Scientist: The target is PBS lyase from Calothrix sp. 336/3: MALSNESDENLSRRAIQSKEDAMEAWQKWLSWGENDKVGAALIDKIASFGLGDPEIIEFLEGRTTSGIPMIRLAASDALTRLAAQGDVLAIAASQRCQKHHRL

The starting minibinder is: EEEEEELILIFRRFLKDNGPREFVEYAKSKADDLSDQILIIWLLFLSAVDRIKEEGNGEESAEEIKELRRFFNEIIVLLIEENS

A model of the two together, with the target as the first chain:
């Protein structure tokens, strides 16, 4: 019989703990459509799972051209942090952003 | 987990028991990073909204959610001001 401890239902009430949690939360934020500060916090959280993950690097690069200034800055800062940690995809993405657009 | 359930109930009744600053202190006690603090409060807000929707119907739920959203936004503003 199912136990209450450590169930997936219990995890829904905790801090974001995985890439999947963070991306789900991002979709919820987009649907809610409010509070750019939450969106920026989600970018930072998504980036915390991004070292060595091409999908997250691509996601972050896509947000560097967001129409929302706070999202653009958060995405650019996240790529810079990942590049400083040696992520080669983040280094390349940062270089593309500098050549293509100034922030 | 029982602490989170208690916080969700208090979050819903913010006018009676707690001001926004008490939730600022809660978030700071749980994380050092501002982004994590913001997300802790946002997840509480989303959980409270879900609970209201499960319990209520119609206009009463919508009004409670609207008031809760205002309270949530006030907490976020205070978090950012205290970290700047």
């Amino acid at each position: 019989m199912a136990l209450s401890n450590e169930s997936d239902e219990n995890l829904s009430r905790r801090a974001i703990q995985s890439k999947e949690d963070a991306m789900e939360a991002w979709q919820k934020w987009l649907s809610w459509g409010e509070n750019d500060k939450v969106g920026a916090a989600l970018i930072d959280k998504i980036a915390s799972f991004g070292l060595g993950d091409p999908e997250i690097i691509e996601f972050l690069e896509g947000r560097t051209t967001s129409g929302i200034p706070m999202i653009r800055l958060a995405a650019s800062d996240a790529l810079t942090r990942l590049a400083a940690q040696g992520d080669v995809l983040a280094i390349a993405a940062s270089q593309r952003c500098q050549k293509h657009h100034r922030l | 987990e029982e602490e989170e359930e208690e916080l969700i109930l208090i979050f819903r009744r913010f006018l009676k028991d707690n001001g926004p600053r008490e939730f600022v202190e809660y978030a700071k006690s749980k994380a050092d990073d501002l982004s994590d603090q913001i997300l802790i409060i946002w997840l509480l807000f989303l959980s409270a909204v879900d609970r209201i929707k499960e319990e209520g119907n119609g206009e009463e739920s919508a009004e409670e959610i609207k008031e809760l959203r205002r309270f949530f936004n006030e907490i976020i503003v205070l978090l950012i001001e205290e970290n700047s």

Colleague: All structures and outcomes here are inferred from computational predictions, not measured.

Scientist: Do leucine in place of Trp42 and leucine in place of Asn73 in the binder compromise recognition of the target?

Colleague: Yes, predicted recognition suffers badly. Trp42, on the binder's third helix, lies against the target's Ala25, Lys28, Trp29, Val38 and Leu42, while Asn73, on the fourth, hydrogen-bonds to target Asn35. The variant has no reliable placement. Leucine probably can neither fill the indole's space nor replace that bond, so the starting design remains the running best.

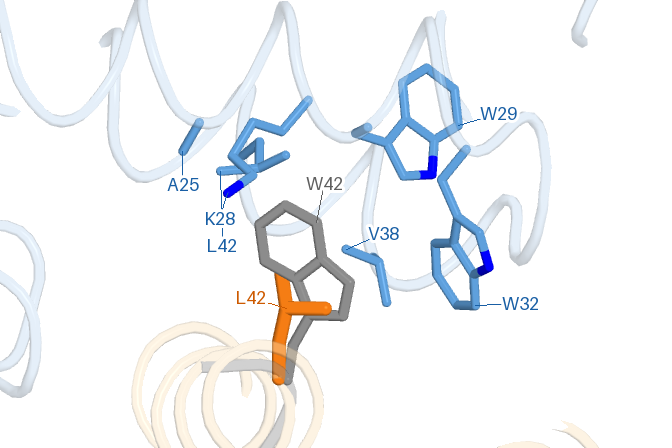
Leucine in place of Trp42, overlaid on the earlier pose near target Trp29, Val38 and Leu42, with the old side chain gray, the new orange and target residues blue. Dashes in these pictures mark polar contacts in a single prediction; the text follows the consensus of the predictions, so the two can differ.

Scientist: I'm thinking about methionine in place of Phe45 and tyrosine in place of Ile76. Worth it?

Colleague: Probably not; binding is predicted to fall. Phe45 rests against target Trp32, whereas methionine only grazes Glu34. Tyrosine trades Ile76's contact with target Lys37 for Asn35 and Val38, and the binder shifts. Either the lost aromatic contact or the added bulk could be responsible.

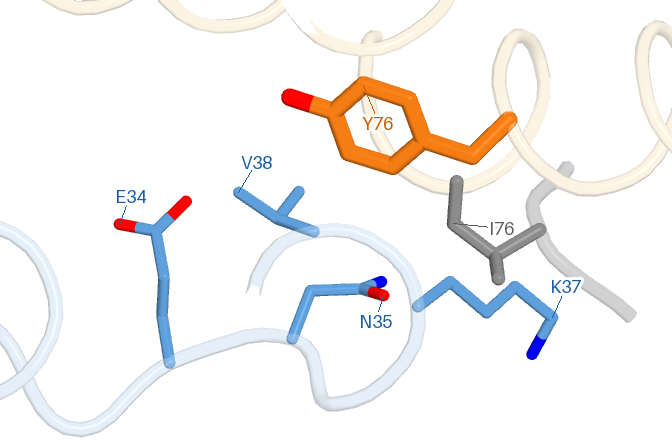
Tyrosine in place of Ile76, with target Asn35, Lys37 and Val38.

Scientist: Do tyrosine in place of Glu1 and methionine in place of Ile38 make the binder–target association less stable?

Colleague: Yes, much less stable in the prediction. Tyrosine loses Glu1's salt bridge with target Arg14. In the third helix, methionine leaves target Val38 and Ala41 for Lys37, and the pose moves. Compact, branched isoleucine may fit that nonpolar patch better than a flexible chain.

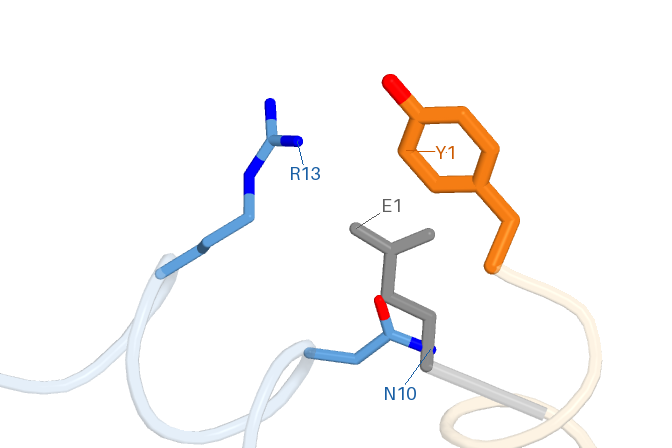
Tyrosine in place of Glu1 near target Asn10 and Arg13, with the old binder overlaid on the new pose.

Scientist: Do aspartate in place of Glu1 and methionine in place of Phe72 compromise recognition?

Colleague: No, predicted recognition improves, and both substitutions enter the running best. The contacts don't explain why. Asp1 has no lasting partner, Met72 only brushes target Asn35 where phenylalanine met Val38, and the binder's Glu5 loses its salt bridge with target Arg13. Those N-terminal salt bridges appear dispensable.

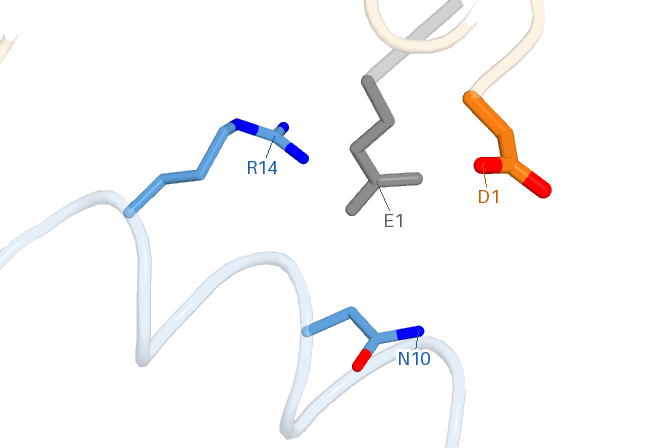
Aspartate in place of Glu1, with target Asn10 and Arg14.

Scientist: Would aspartate in place of Asn73 and glutamate in place of Ile76 be worth it?

Colleague: Probably not; predicted binding falls far below the running best, with no dependable pose. Acids might seem suited to target Lys37, but Ile76 offers it a nonpolar surface, which glutamate would largely remove. Aspartate also lacks the amide donor that Asn73 may use with target Asn35.

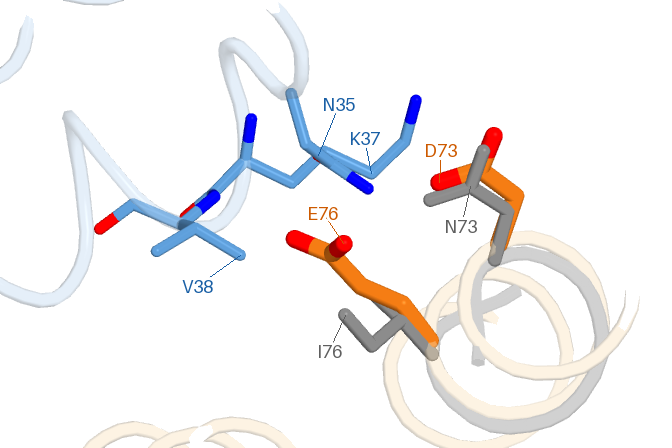
Glutamate in place of Ile76 and aspartate in place of Asn73, overlaid on the earlier pose near target Asn35 and Lys37.

Scientist: Do threonine in place of Ile38 and lysine in place of Leu43 make the association less stable?

Colleague: Yes, predicted stability drops sharply, and no clear pose emerges. Threonine keeps the branching but offers less nonpolar surface to target Val38 and Ala41. Leu43 skims target Arg14, Ala15 and Ile16, where a positive charge may be unwelcome.

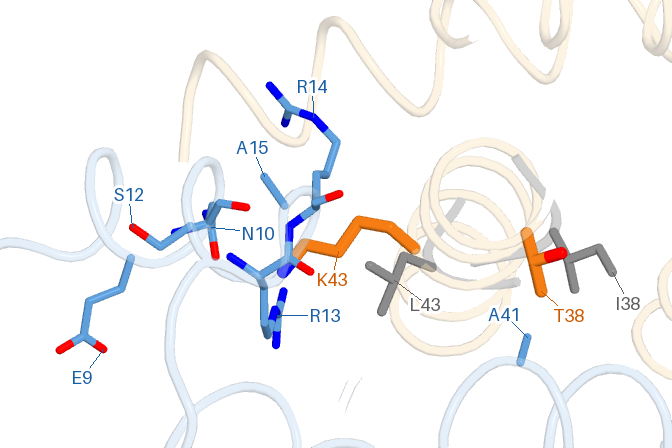
Lysine in place of Leu43 and threonine in place of Ile38, overlaid on the earlier pose near target Arg14, Ala15 and Ala41.

Scientist: Do isoleucine in place of Leu39 and phenylalanine in place of Ile76 compromise recognition?

Colleague: Yes, recognition is predicted to weaken. Ile39 keeps leucine's contacts with target Ala41, Leu42 and Lys45 and adds Ile16. Phe76, like the earlier tyrosine, leaves target Lys37 for Asn35 and Val38 as the pose shifts. That repetition suggests a ring fits poorly there.

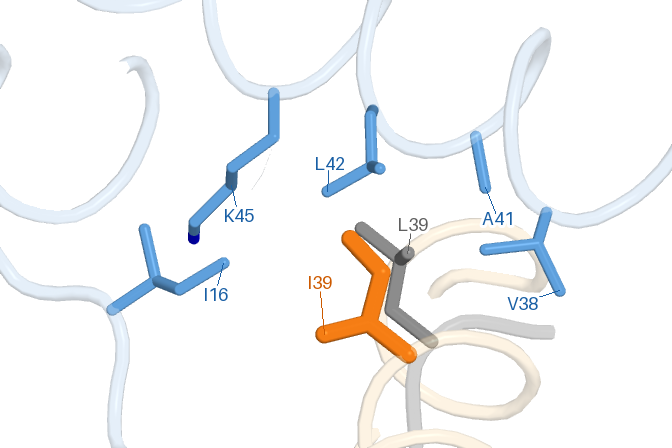
Isoleucine in place of Leu39, with target Ile16, Ala41, Leu42 and Lys45.

Scientist: What about lysine in place of Glu4 and tyrosine in place of Leu39?

Colleague: Probably not worth it; a large loss of binding is predicted. Reversing the first-helix charge ends Glu4's salt bridge with target Arg14. Tyr39 reaches target Ile16 and Ala25 but leaves Ala41 and Lys45. The binder moves and its Trp42 loses target Ala25 and Leu42, so the ring may be crowding the tryptophan out.

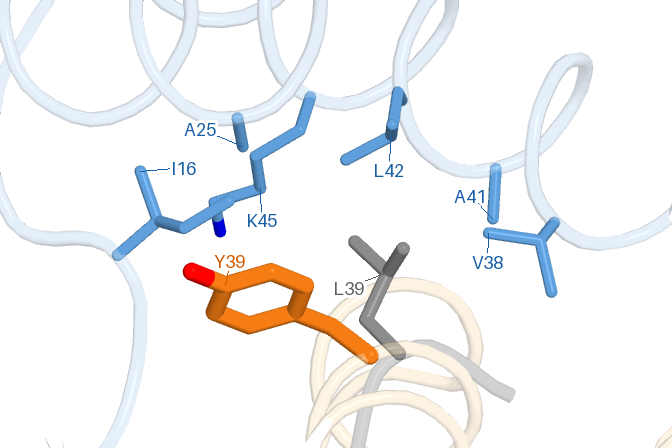
Tyrosine in place of Leu39, with target Ile16, Ala25 and Leu42.

Scientist: Do tryptophan in place of Asp36 and tyrosine in place of Phe45 make the association less stable?

Colleague: Yes, it is modelled as less stable. Tyr45 still meets target Trp32. Trp36 lies against target Ile16 and Lys45 but cannot keep aspartate's salt bridge with that lysine, and the pose shifts. The extra surface may not repay the lost charge pairing.

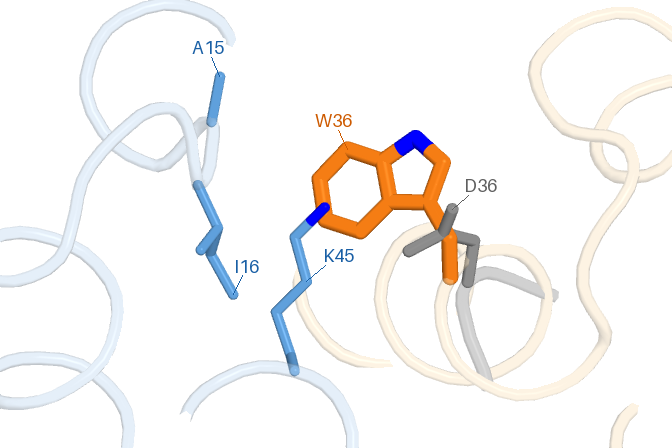
Tryptophan in place of Asp36, with target Ala15, Ile16 and Lys45.

Scientist: Do alanine in place of Leu39 and phenylalanine in place of Leu46 compromise recognition?

Colleague: Yes, severely in the prediction, which leaves the pose uncertain. Alanine probably opens a gap beside target Ala41, Leu42 and Lys45, while phenylalanine may crowd target Trp32, which Leu46 contacts.

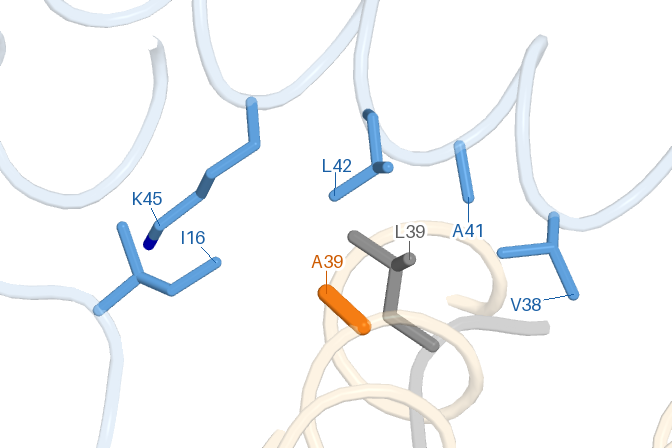
Alanine in place of Leu39, with target Ala41, Leu42 and Lys45.

Scientist: Are serine in place of Asp50 and leucine in place of Ile76 worth trying?

Colleague: Probably not; weaker binding is expected. Neither residue at position 50 keeps a target contact. Leu76 loses target Lys37 and only brushes Asn35 and Val38. Since leucine and isoleucine are isomers, shape may matter here, though serine could act indirectly.

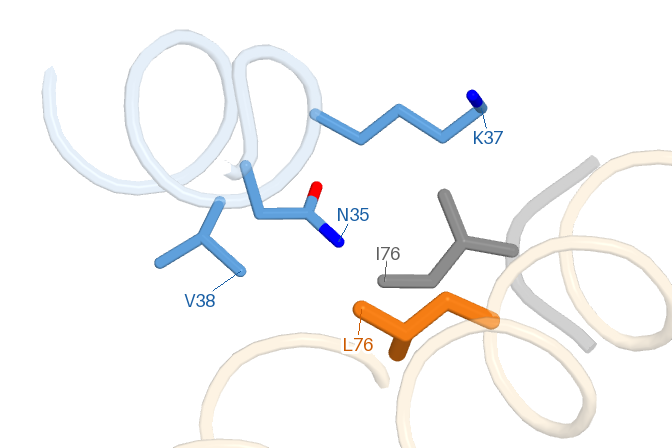
Leucine in place of Ile76, with target Asn35, Lys37 and Val38.

Scientist: Do leucine in place of Glu4 and phenylalanine in place of Ser35 make the association less stable?

Colleague: Yes, predicted stability falls steeply. Leu4 exchanges the salt bridge with target Arg14 for contact with Leu11. Phe35 still touches target Ala41 but cannot make serine's hydrogen bond to target Asp44, which also now has the binder's Asp33 nearby. Lost polar pairing and charge repulsion could both contribute.

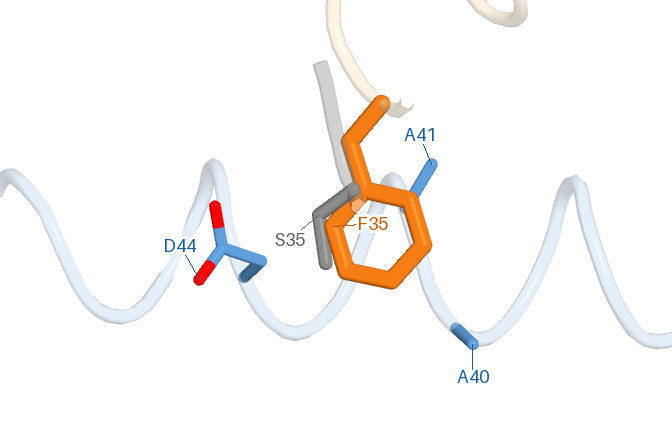
Phenylalanine in place of Ser35, with target Ala40, Ala41 and Asp44.

Scientist: Do glutamate in place of Ser47 and arginine in place of Val49 compromise recognition?

Colleague: No, predicted recognition is about the same, and the running best stands. Glu47, like serine, only grazes target Arg14. Arg49 keeps valine's contact with target Trp32, plausibly because its long side chain can also lie along an aromatic ring.

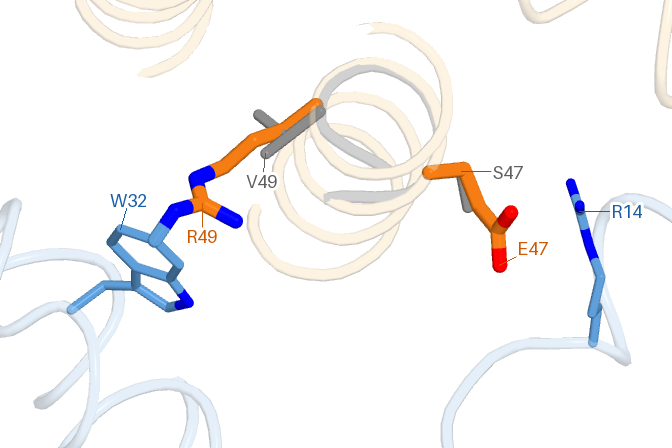
Arginine in place of Val49 and glutamate in place of Ser47 near target Trp32 and Arg14, with the old binder overlaid on the new pose.

Scientist: I'm considering lysine in place of Arg69 and alanine in place of Ile76. Worth it?

Colleague: Probably not; binding is predicted to fall greatly. Lys69 keeps target Trp32 but loses arginine's salt bridge with Glu34, so charge alone seems insufficient. Ala76 hardly reaches target Lys37, and new contacts to that lysine from the binder's Asn73 and Val77 apparently don't compensate.

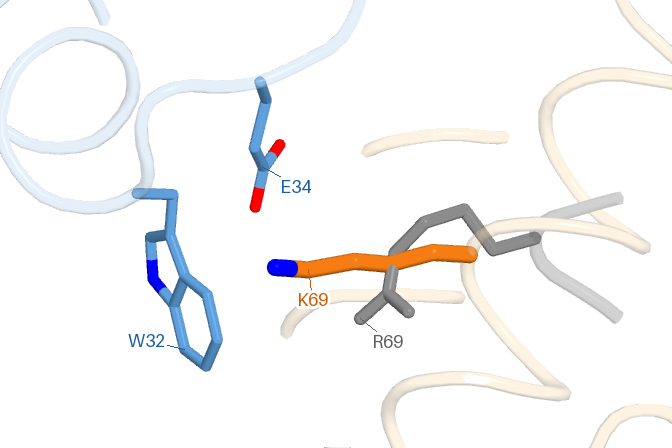
Lysine in place of Arg69, with target Trp32 and Glu34.

Scientist: Do arginine in place of Ile38 and tyrosine in place of Ile80 make the association less stable?

Colleague: Yes, far less stable as modelled, with no trustworthy pose. Arginine would bring a long, charged chain to the target's nonpolar Val38 and Ala41. Tyrosine would add bulk where Ile80 meets target Lys37. Either could disrupt the fit.

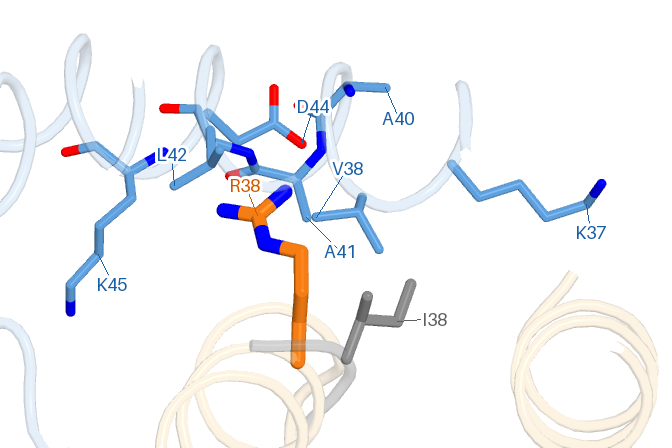
Arginine in place of Ile38, overlaid on the earlier pose near target Lys37, Val38 and Ala41.

Scientist: Do alanine in place of Lys30 and leucine in place of Glu64 compromise recognition?

Colleague: No, predicted recognition improves, and both join the running best. Neither position, on the second and fourth helices, holds a target contact before or after. Yet the pose shifts: the binder's Trp42 gains target Trp32, Leu46 gains target Lys28, and Arg69 hydrogen-bonds to the backbone of that Trp32. The effect is presumably indirect, perhaps through how the binder's helices settle.

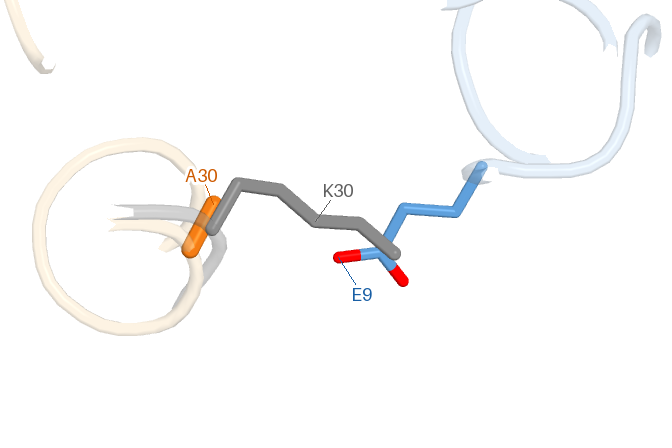
Alanine in place of Lys30 with target Glu9, the old binder overlaid on the new pose.

Scientist: Would serine in place of Phe45 and tyrosine in place of Leu46 be worth it?

Colleague: Probably not; predicted binding falls below the new running best. Position 45 only skims target Trp32 with either residue. Tyr46 keeps leucine's contacts with target Lys28 and Trp32, but the binder's Trp42 loses target Leu42, hinting that the anchor is disturbed.

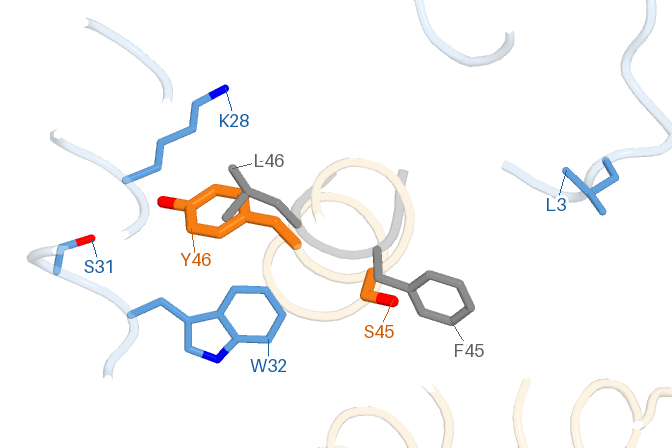
Tyrosine in place of Leu46 and serine in place of Phe45, with target Lys28 and Trp32.

Scientist: Do arginine in place of Tyr26 and glutamate in place of Asp36 make the association less stable?

Colleague: No, predicted stability is about the same, so neither is kept. Tyr26 has no steady partner, whereas arginine touches target Glu6 and Leu11, hydrogen-bonds to the Glu6 backbone and forms a salt bridge with Asp8. Glu36 preserves the bridge to target Lys45. Additional contacts need not bring a predicted gain.

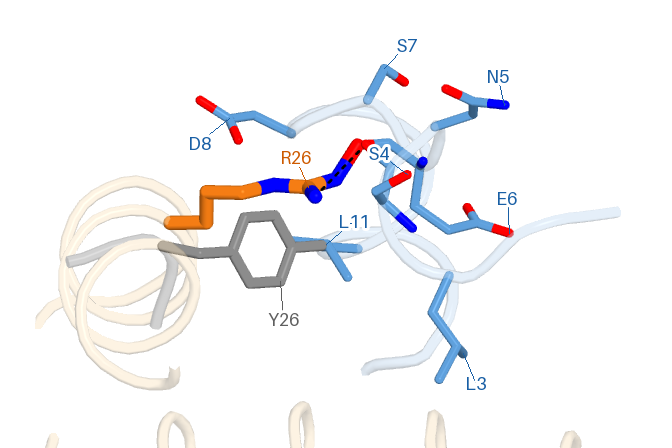
Arginine in place of Tyr26, with target Glu6, Asp8 and Leu11.

Scientist: Do phenylalanine in place of Leu43 and tyrosine in place of Leu46 compromise recognition?

Colleague: Yes, recognition is predicted to decline. Phe43 extends leucine's contact with target Ile16 to Ala15 and Ala25. Tyr46 keeps target Lys28 and Trp32, but Trp42 again loses target Leu42. That recurrence casts suspicion on tyrosine, although it never appears alone.

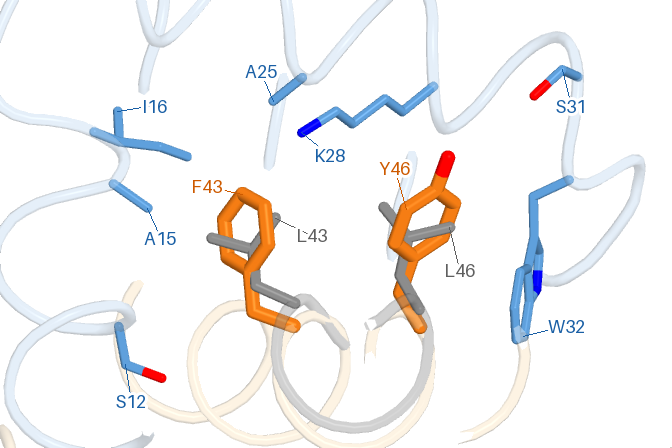
Phenylalanine in place of Leu43 and tyrosine in place of Leu46, with target Ile16, Ala25, Lys28 and Trp32.

Scientist: Which design is best overall?

Colleague: The one with aspartate in place of Glu1, alanine in place of Lys30, leucine in place of Glu64 and methionine in place of Phe72. It is predicted to be far better than the start, with a confidently modelled interface: DEEEEELILIFRRFLKDNGPREFVEYAKSAADDLSDQILIIWLLFLSAVDRIKEEGNGEESAELIKELRRFMNEIIVLLIEENS

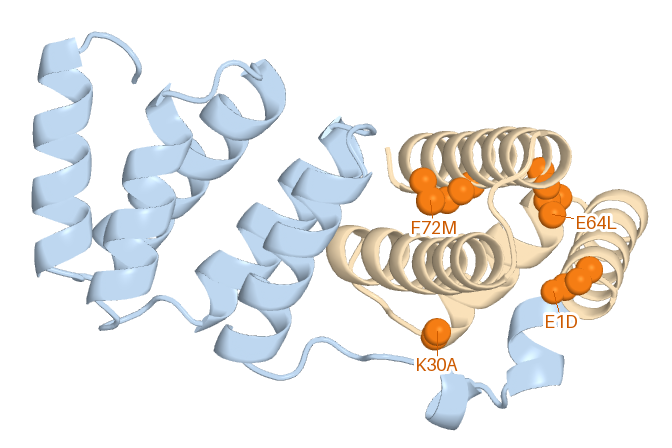
The final complex, with the target pale blue, the binder pale orange and side chains that differ from the start as orange spheres.

Scientist: So what does this target want from a binder?

Colleague: Substitutions come in pairs, so individual preferences are inferences. The predictions favor Trp42 as an anchor among target Ala25, Lys28, Trp29, Trp32, Val38 and Leu42, flanked by medium-sized aliphatic residues at binder positions 38, 39, 43 and 46. They favor isoleucines at 76 and 80 against target Lys37. In the final model, the binder's Met72 also meets target Trp32, while its Phe11, Phe14, Phe23 and Leu44 gather around target Leu3.

The favored polar partners are Ser35 for target Asp44, an acid at 36 for target Lys45, Arg69 for target Glu34 and Asn73 for target Asn35. The predictions argue against rings at 39, 46 and 76, and against shrinking or charging the nonpolar core. Both predicted gains leave that core's residues unchanged and alter positions at its edge or away from the target.